Mutations in an antibody Fv designed against a fungal lectin domain

The target is the ricin B lectin domain-containing protein of Coprinopsis cinerea.

Target sequence: MEPGRYRVINVKGGTALDLDINNNSTVHGWAFHGGDNQLWDFEHIGDNIWTICNANTGGYLAIVNGIAGDGVKAVSWADPFEIGVPDTAFHLDLSDHGNSADGTAVQVWNASDGRNQCWVVEEA

Starting Fv, with heavy (HC) and light (LC) chains each numbered sequentially: VH: EVQLVESGGGLVQPGGSLRLSCAASGFTLSDYLIHWVRQAPGKGLEWVASINPRRGITSYADSVKGRFTISADTSKNTAYLQMNSLRAEDTAVYYCARRDRSGRRLTEPPRDGFAYWGQGTLVTVSS VL: DIQMTQSPSSLSASVGDRVTITCRASQSIEIFVAWYQQKPGKAPKLLIYSASTLQSGVPSRFSGSRSGTDFTLTISSLQPEDFATYYCQQGQIYPLTFGQGTKVEIK

Predicted complex (target, then binder):
């Protein structure tokens, strides 16, 4: 995967990885509309380590508390958050079994065969 | 040893300009966000600006947007704050600051505090 | 923008007292709160990050806690070197913002 600007679409829910423009903190699933809050800049730091930066705010995709665990929510953070692949057994997860409703929380969860943990990364 | 050293402060008239420097040592500047935080005499701390030197992405406080420009020269391991159209309310000690890097393994809380500060440089804007 | 409403603005205390300083965030900021100590003429010193994690080298009499958007710095037994000004700071969302500070003075 090359560094660049992408939309990130959940395979099951069909919604985009979306930074809530009302609070600039919440990361959730939302119907794709192409706004900069749904575009993410992927940067390779080295050794399978990436940062993922929101195009609208410059904030970085992170997890609440910085400690992985089932159901820990994804959020935006002002400081670069380094994500190693494969770093943990946890995957980015569209909650409620990949519910397509706007505002469905994005979290981390132990890897499963669930399509709600699969995302299509497409050049914007 | 991580160090940040500010320089370039001084006395300037309203409407004038100054460039502050933040010389970094003990780490590679492009690996960290660099922040400017100021403190007016007898007042609290105010965040001013930040730069991601690798990406060139910047953020500014509303009070300085359009007047201040943060930049970095990674070959000199130095960040800069260009201050134009200075006002009396810009009178302050200006600090540069950096966070620690958060762990990659997601087993510890994010290191979201400014663990490293320079000594500060005083900017006085007075007629 | 996120306001950090810090209280009190100042307090007087004696050596050995338990001191509590609070900050309220105007929206959820999860645990992205840091606490600093600042003495006159010096740069701030980081005490607590991630709301409750003690910075290396900081005495264990300092602690931080969170309840929703309310954050607390506690000094369990005030020492002579703890007379200073304390600031909270949210670090999640630009613009980064500080509380207005709490001056802790000797009684």
């Amino acid at each position: 995967m090359e560094p660049g600007r992408y939309r990130v679409i959940n395979v099951k829910g069909g919604t985009a990885l979306d930074l809530d423009i009302n609070n600039n903190s919440t990361v959730h699933g939302w119907a794709f509309h192409g706004g900069d809050n749904q575009l993410w800049d992927f940067e390779h730091i080295g050794d399978n380590i990436w940062t993922i930066c929101n195009a609208n705010t410059g904030g970085y995709l992170a997890i609440v508390n910085g400690i992985a665990g089932d159901g820990v929510k994804a959020v935006s953070w002002a400081d670069p958050f380094e994500i190693g692949v494969p770093d943990t057994a946890f995957h980015l997860d569209l909650s409620d079994h990949g519910n397509s409703a706007d505002g469905t929380a994005v979290q981390v969860w132990n890897a499963s065969d669930g399509r709600n943990q699969c995302w299509v990364v497409e050049e914007a | 040893e991580v160090q940040l050293v500010e320089s370039g402060g001084g006395l300037v008239q309203p409407g004038g300009s100054l460039r502050l420097s933040c010389a970094a040592s003990g780490f590679t500047l492009s690996d960290y966000l660099i922040h400017w935080v100021r403190q007016a005499p007898g007042k609290g701390l105010e965040w001013v600006a930040s730069i991601n030197p690798r990406r060139g992405i910047t953020s500014y406080a509303d009070s300085v947007k359009g007047r201040f420009t943060i930049s970095a020269d990674t070959s000199k391991n130095t960040a800069y704050l260009q201050m134009n159209s200075l006002r009396a309310e810009d009178t302050a000690v200006y600090y540069c600051a950096r966070r620690d890097r958060s762990g990659r393994r997601l087993t510890e809380p994010p290191r979201d505090g400014f663990a490293y500060w320079g000594q500060g440089t005083l900017v006085t804007v007075s007629s | 923008d996120i306001q950090m409403t810090q209280s009190p603005s100042s307090l007087s205390a004696s050596v050995g007292d338990r001191v509590t300083i609070t900050c309220r965030a105007s929206q959820s900021i999860e645990i992205f709160v840091a606490w600093y100590q600042q003495k006159p003429g010096k740069a701030p010193k980081l005490l607590i990050y991630s709301a409750s994690t003690l910075q290396s080298g900081v005495p264990s009499r300092f602690s931080g806690s969170r309840s929703g958007t309310d954050f607390t710095l506690t000094i369990s037994s005030l020492q002579p070197e703890d007379f200073a000004t304390y600031y909270c700071q949210q670090g999640q969302i630009y613009p980064l913002t500080f509380g207005q500070g709490t001056k802790v003075e000797i009684k």

All structures here are predicted, and every outcome is inferred from them rather than measured.

1. The first variant carries HC L33A + HC R104K + LC F32D, in CDR-H1, H3 and L1. The starting design has no reliable placement on the target, so the old residues have no assignable partners. The variant comes out behind in the prediction. It cannot be placed either, leaving no contacts to explain the result, and the starting design remains the parent sequence.

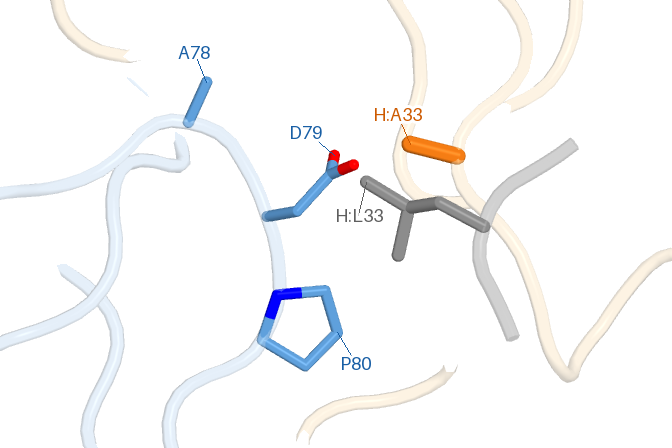
HC L33A beside target Ala78, Asp79 and Pro80, with the old side chain gray, the new one orange and target residues blue. Throughout, dashed lines are the polar contacts of just the one model drawn; the discussion ignores those that don't recur across predictions.

2. HC P109L + HC P110K + LC F32L replaces adjacent CDR-H3 prolines and a CDR-L1 aromatic, none with defined partners. This variant is expected to be a weaker binder and is dropped. Its docking remains uncertain, so no structural cause can be given.

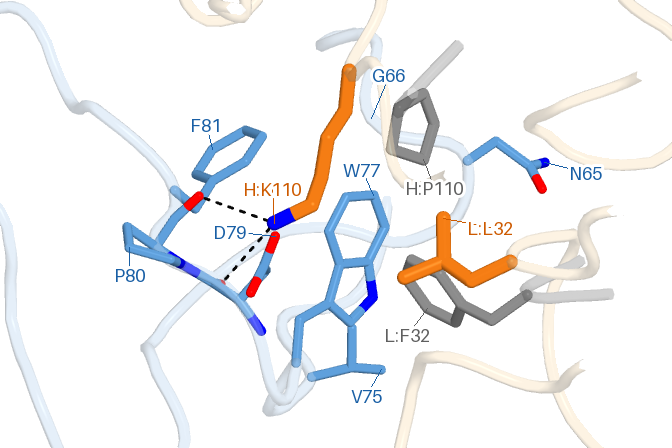
HC P110K + LC F32L near target Asn65, Val75, Trp77 and Phe81.

3. HC L106M + LC I31S alters CDR-H3 and CDR-L1, again where no contacts are established. The variant comes out ahead in the prediction and becomes the parent sequence. A definite pose emerges: HC Met106 lies against target Ile63, Ala68, Phe81 and Ile83, with a main-chain hydrogen bond to Ala68, while LC Ser31 hydrogen-bonds to target Asn65. Flexible methionine plausibly conforms to the hydrophobic patch, and serine suits a polar amide, but their contributions cannot be separated.

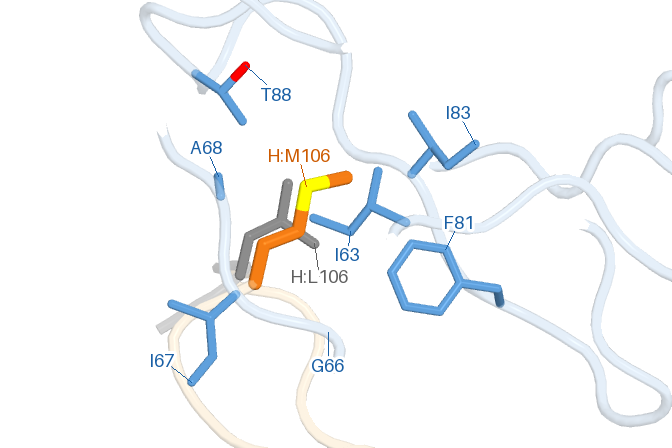
HC L106M among target Ile63, Ala68, Phe81 and Ile83.

4. HC L33T + HC M106L + LC F32I returns leucine to position 106, where methionine meets that patch. HC Leu33 rests on target Pro80, and LC Phe32 on target Val75 and Trp77. The modelled interface deteriorates sharply, and the parent sequence stands. No dependable pose remains. This fits a role for methionine, although shrinking the other two nonpolar side chains could also be responsible.

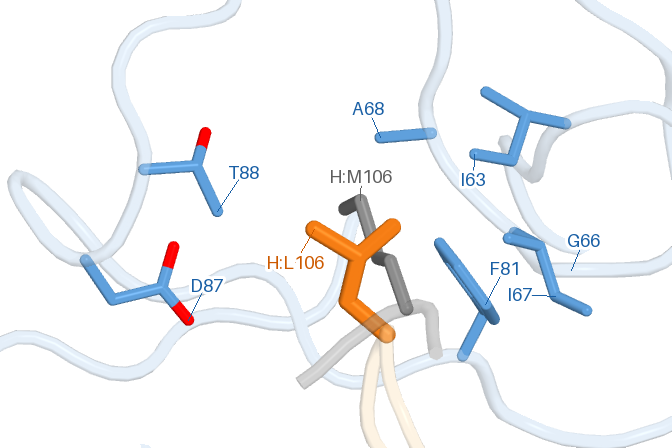
HC M106L beside target Ile63, Ala68 and Phe81.

5. The next variant is HC R101E + LC E30Q + LC F32Y. HC Arg101, in CDR-H3, forms a salt bridge with target Glu82; LC Glu30 touches target Val64, and LC Phe32 covers target Val75 and Trp77. A much weaker binder is expected, and the mutations are discarded. The Fv no longer docks convincingly. Repulsion between the new glutamate and target Glu82 is a likely contributor, though it is not tested alone.

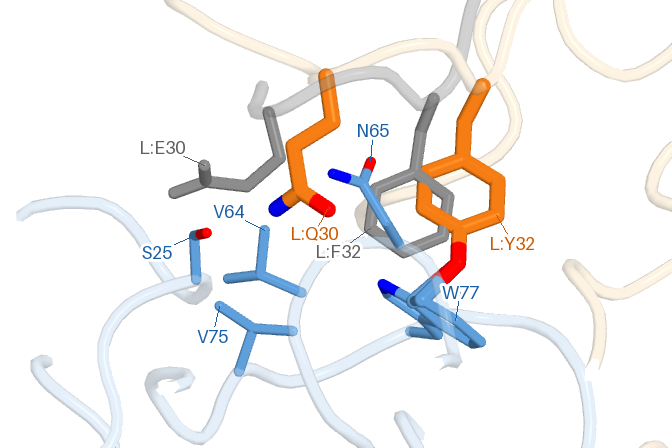
LC E30Q + LC F32Y near target Val64, Val75 and Trp77.

6. HC T107D changes a CDR-H3 threonine that only grazes the target loop at Gly66 and Ile67. In the prediction the variant comes out behind, so threonine stays. Aspartate grazes the same residues, but neighbouring HC Met106 loses contact with target Ile83. A charge beside the hydrophobic patch may disturb how the methionine is seated.

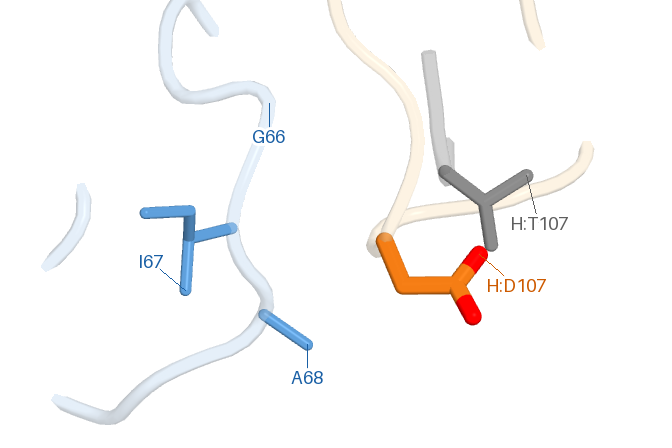
HC T107D beside target Gly66, Ile67 and Ala68.

7. HC R54W + HC T107F + HC P109A spans CDR-H2 and H3. HC Arg54 lies against target Glu43 in a salt bridge, HC Thr107 skims target Gly66 and Ile67, and HC Pro109 rests on that isoleucine. The variant comes out far behind in the prediction and is set aside. Its placement becomes uncertain, and the lost charge pair, added bulk or a looser loop could each be the cause.

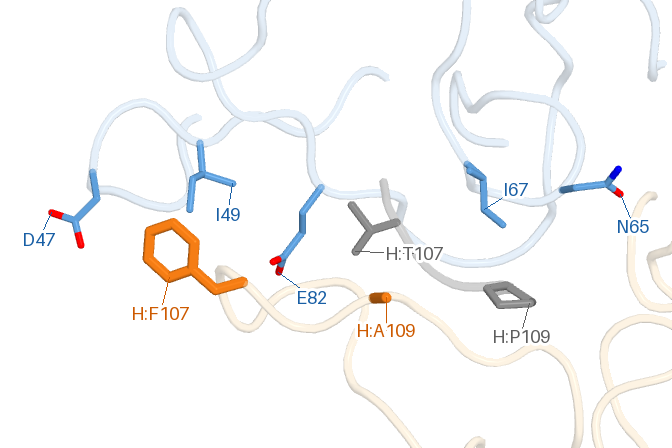
HC T107F + HC P109A, overlaid on the parent's pose, with target Ile49, Asn65, Ile67 and Glu82.

8. HC P110I replaces a CDR-H3 proline that contacts target Asn65 and Trp77. The modelled interface improves, and the mutation joins the parent sequence. Isoleucine keeps those partners, reaches target Gly66 and Phe81, and makes a main-chain hydrogen bond with target Asn65; HC Arg99 also settles against target Trp77. Unlike proline, isoleucine has a backbone NH and a projecting nonpolar side chain, so the gain probably combines backbone pairing with fuller packing against the aromatic rings.

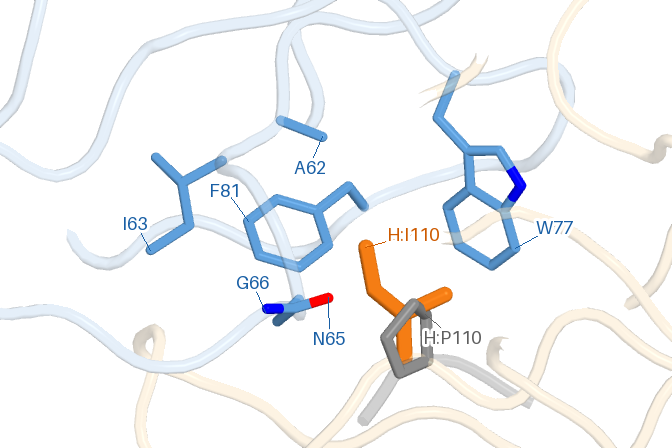
HC P110I among target Asn65, Gly66, Trp77 and Phe81.

9. LC Q92E exchanges an amide for a carboxylate in CDR-L3. The glutamine hydrogen-bonds to target Ser25 and the backbone of Ser76, and its main chain pairs with that of target Ala78. The variant is expected to be a far weaker binder and is not kept. Glutamate still engages target Ser25 but loses the bonds to Ser76 and Ala78. HC Ser102 and Arg104 part from target Trp77 and Glu82, respectively, although HC Met106 gains target Val108. Glutamate's side chain cannot donate a hydrogen bond to a backbone carbonyl, which may explain the large cost.

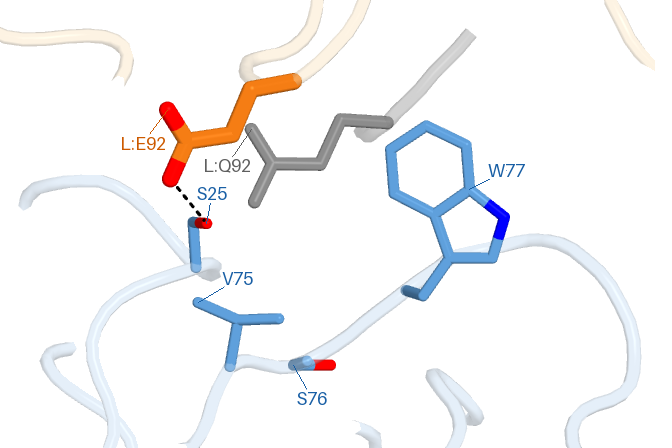
LC Q92E beside target Ser25, Ser76 and Trp77.

10. HC R99H + HC T107A + HC D112E lies wholly within CDR-H3. HC Arg99 contacts target Trp77 and forms a salt bridge with Asp79, HC Asp112 also meets the tryptophan, and HC Thr107 brushes target Gly66 and Ile67. The modelled interface deteriorates severely, leaving the parent sequence unchanged. No trustworthy pose survives. Histidine, shorter and mostly neutral, probably cannot sustain the salt bridge, but the other mutations may share the blame.

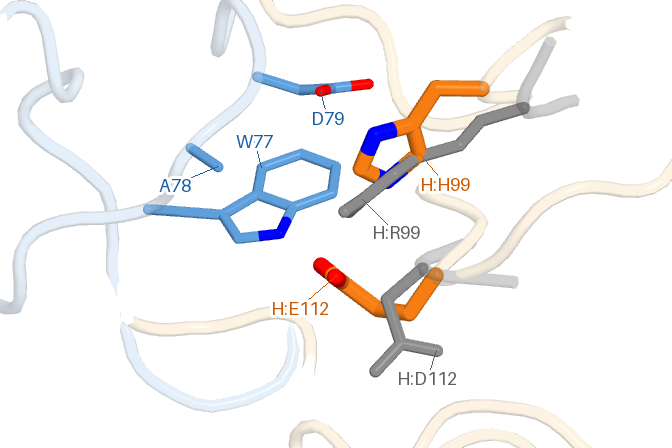
HC R99H + HC D112E, overlaid on the parent's pose, with target Trp77, Ala78 and Asp79.

11. HC L33Y + HC D112F + LC Y94F involves a short stretch of the target: HC Leu33 touches its Asp79 and Pro80, HC Asp112 its Trp77, and LC Tyr94, in CDR-L3, its Ala78. The variant comes out behind in the prediction and is dropped. Each new ring keeps the old partners, and HC Arg99 gains a hydrogen bond to the backbone of target Ala78. However, target Trp77 loses its contact with HC Ser102 and its hydrogen bond with the LC Gly91 backbone. The added bulk may displace these neighbours.

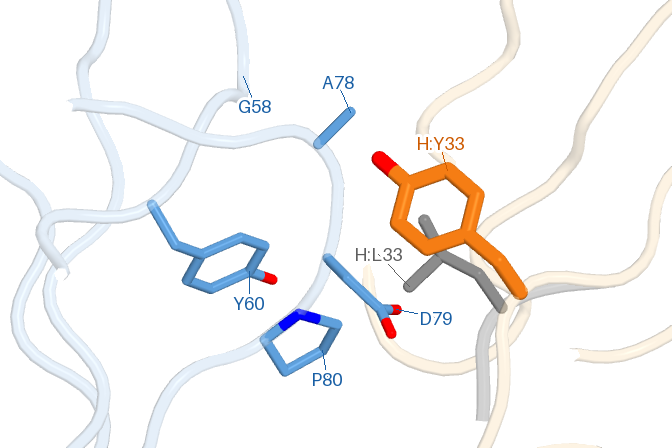
HC L33Y near target Tyr60, Asp79 and Pro80.

12. HC R55K changes a CDR-H2 arginine that lies against target Asp41 and forms salt bridges with it and Glu43. The prediction is essentially level, and the parent sequence keeps arginine. Lysine contacts and pairs with target Glu43 alone, suggesting that either cation serves at this acidic site.

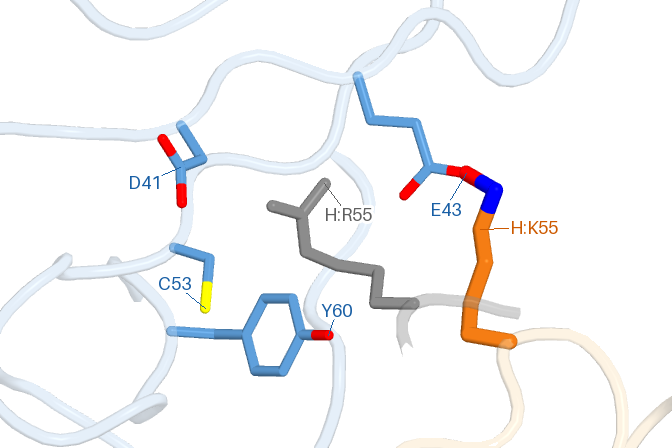
HC R55K beside target Asp41, Glu43 and Tyr60.

13. HC R105L + LC S28N + LC L96F alters CDR-H3, L1 and L3. HC Arg105 scarcely reaches target Asp87, LC Ser28 has no consistent partner, and LC Leu96 just brushes target Ala78. The variant is expected to be a stronger binder and becomes the parent sequence. HC Leu105 nestles against target Ile49 and Ile83 and pairs its backbone with that of Glu82. LC Phe96 meets target Ala78 more fully, while LC Asn28 only grazes target Ser25. HC Met106 gains target Val108, though HC Arg99 and Ser102 lose packing against target Asp79 and Trp77, respectively. Better coverage of nonpolar surface is the likely benefit, but no single mutation can be credited.

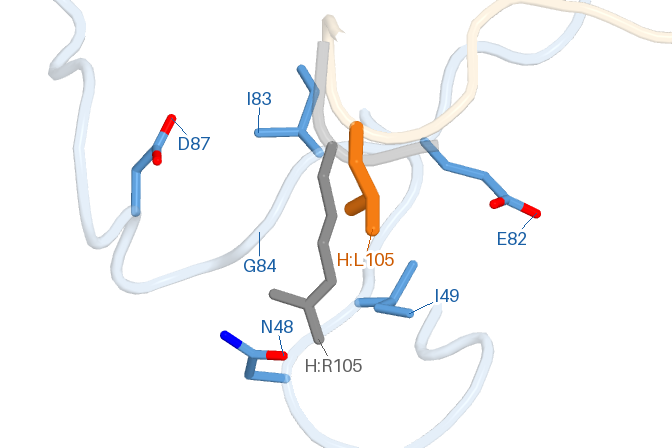
HC R105L among target Ile49, Glu82, Ile83 and Asp87.

14. HC T107V swaps a hydroxyl for a methyl group in the threonine that lightly touches target Gly66 and Ile67. The modelled interface deteriorates, and threonine is retained. Valine finds no lasting partner, and HC Met106 loses target Ile63 and its backbone bond with Ala68. HC Leu105 shifts from target Ile49 to Ile63, while HC Arg104 and Arg99 gain packing on target Ile49 and Asp79, respectively. Since aspartate here also disturbs the methionine, threonine probably helps to shape the loop.

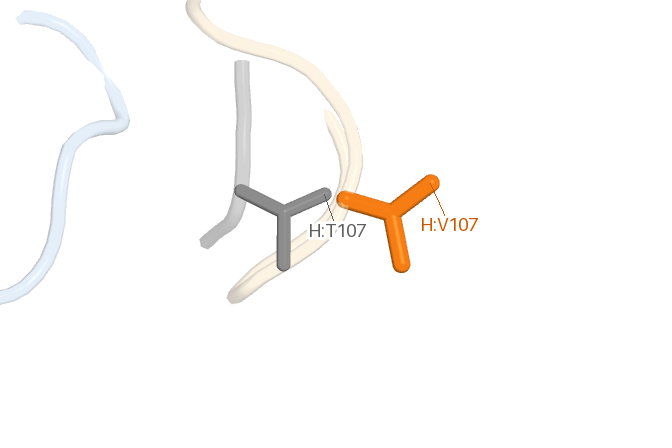
HC T107V, with no target residue close enough to be drawn.

The best design is variant 13, which carries HC R105L + HC L106M + HC P110I + LC S28N + LC I31S + LC L96F relative to the start. It comes out far ahead of the starting design in the prediction, with a confidently modelled interface.

Final sequence: VH: EVQLVESGGGLVQPGGSLRLSCAASGFTLSDYLIHWVRQAPGKGLEWVASINPRRGITSYADSVKGRFTISADTSKNTAYLQMNSLRAEDTAVYYCARRDRSGRLMTEPIRDGFAYWGQGTLVTVSS VL: DIQMTQSPSSLSASVGDRVTITCRASQNIESFVAWYQQKPGKAPKLLIYSASTLQSGVPSRFSGSRSGTDFTLTISSLQPEDFATYYCQQGQIYPFTFGQGTKVEIK

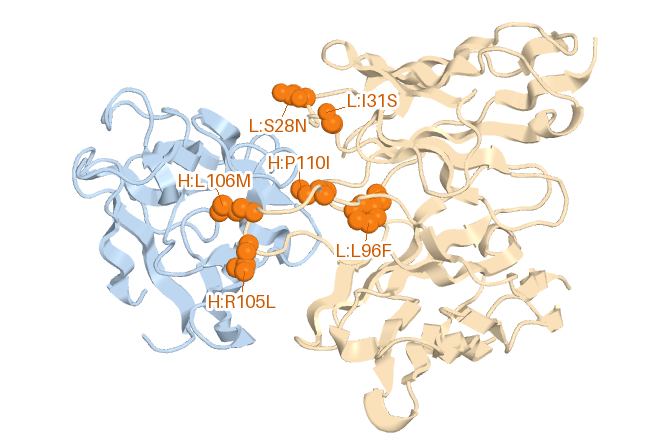
The final complex, with the target pale blue, the binder pale orange and side chains that differ from the start as orange spheres.

The predictions favor a CDR-H3 that combines nonpolar side chains with backbone hydrogen bonds. HC Leu105 covers target Ile49 and Ile83, HC Met106 fits the patch around target Ile63 and Phe81, and HC Ile110 meets target Trp77 and Phe81. Their main chains pair with target Glu82, Ala68 and Asn65, respectively. Aromatic LC Phe32, Tyr94 and Phe96 extend the packing over target Val75, Trp77 and Ala78, although none is tested alone.

Around this core, the predictions favor a neutral amide at LC 92 and cations facing the target's acids: HC Arg99 at Asp79, HC Arg101 at Glu82, and arginine or lysine at HC 55 beside Glu43. They disfavor glutamate at LC 92 and replacement of HC Thr107, however slight its own contact. With less certainty, since the evidence comes from combined mutations, they also argue against removing the heavy chain's salt bridges or adding larger rings around target Trp77 to Pro80.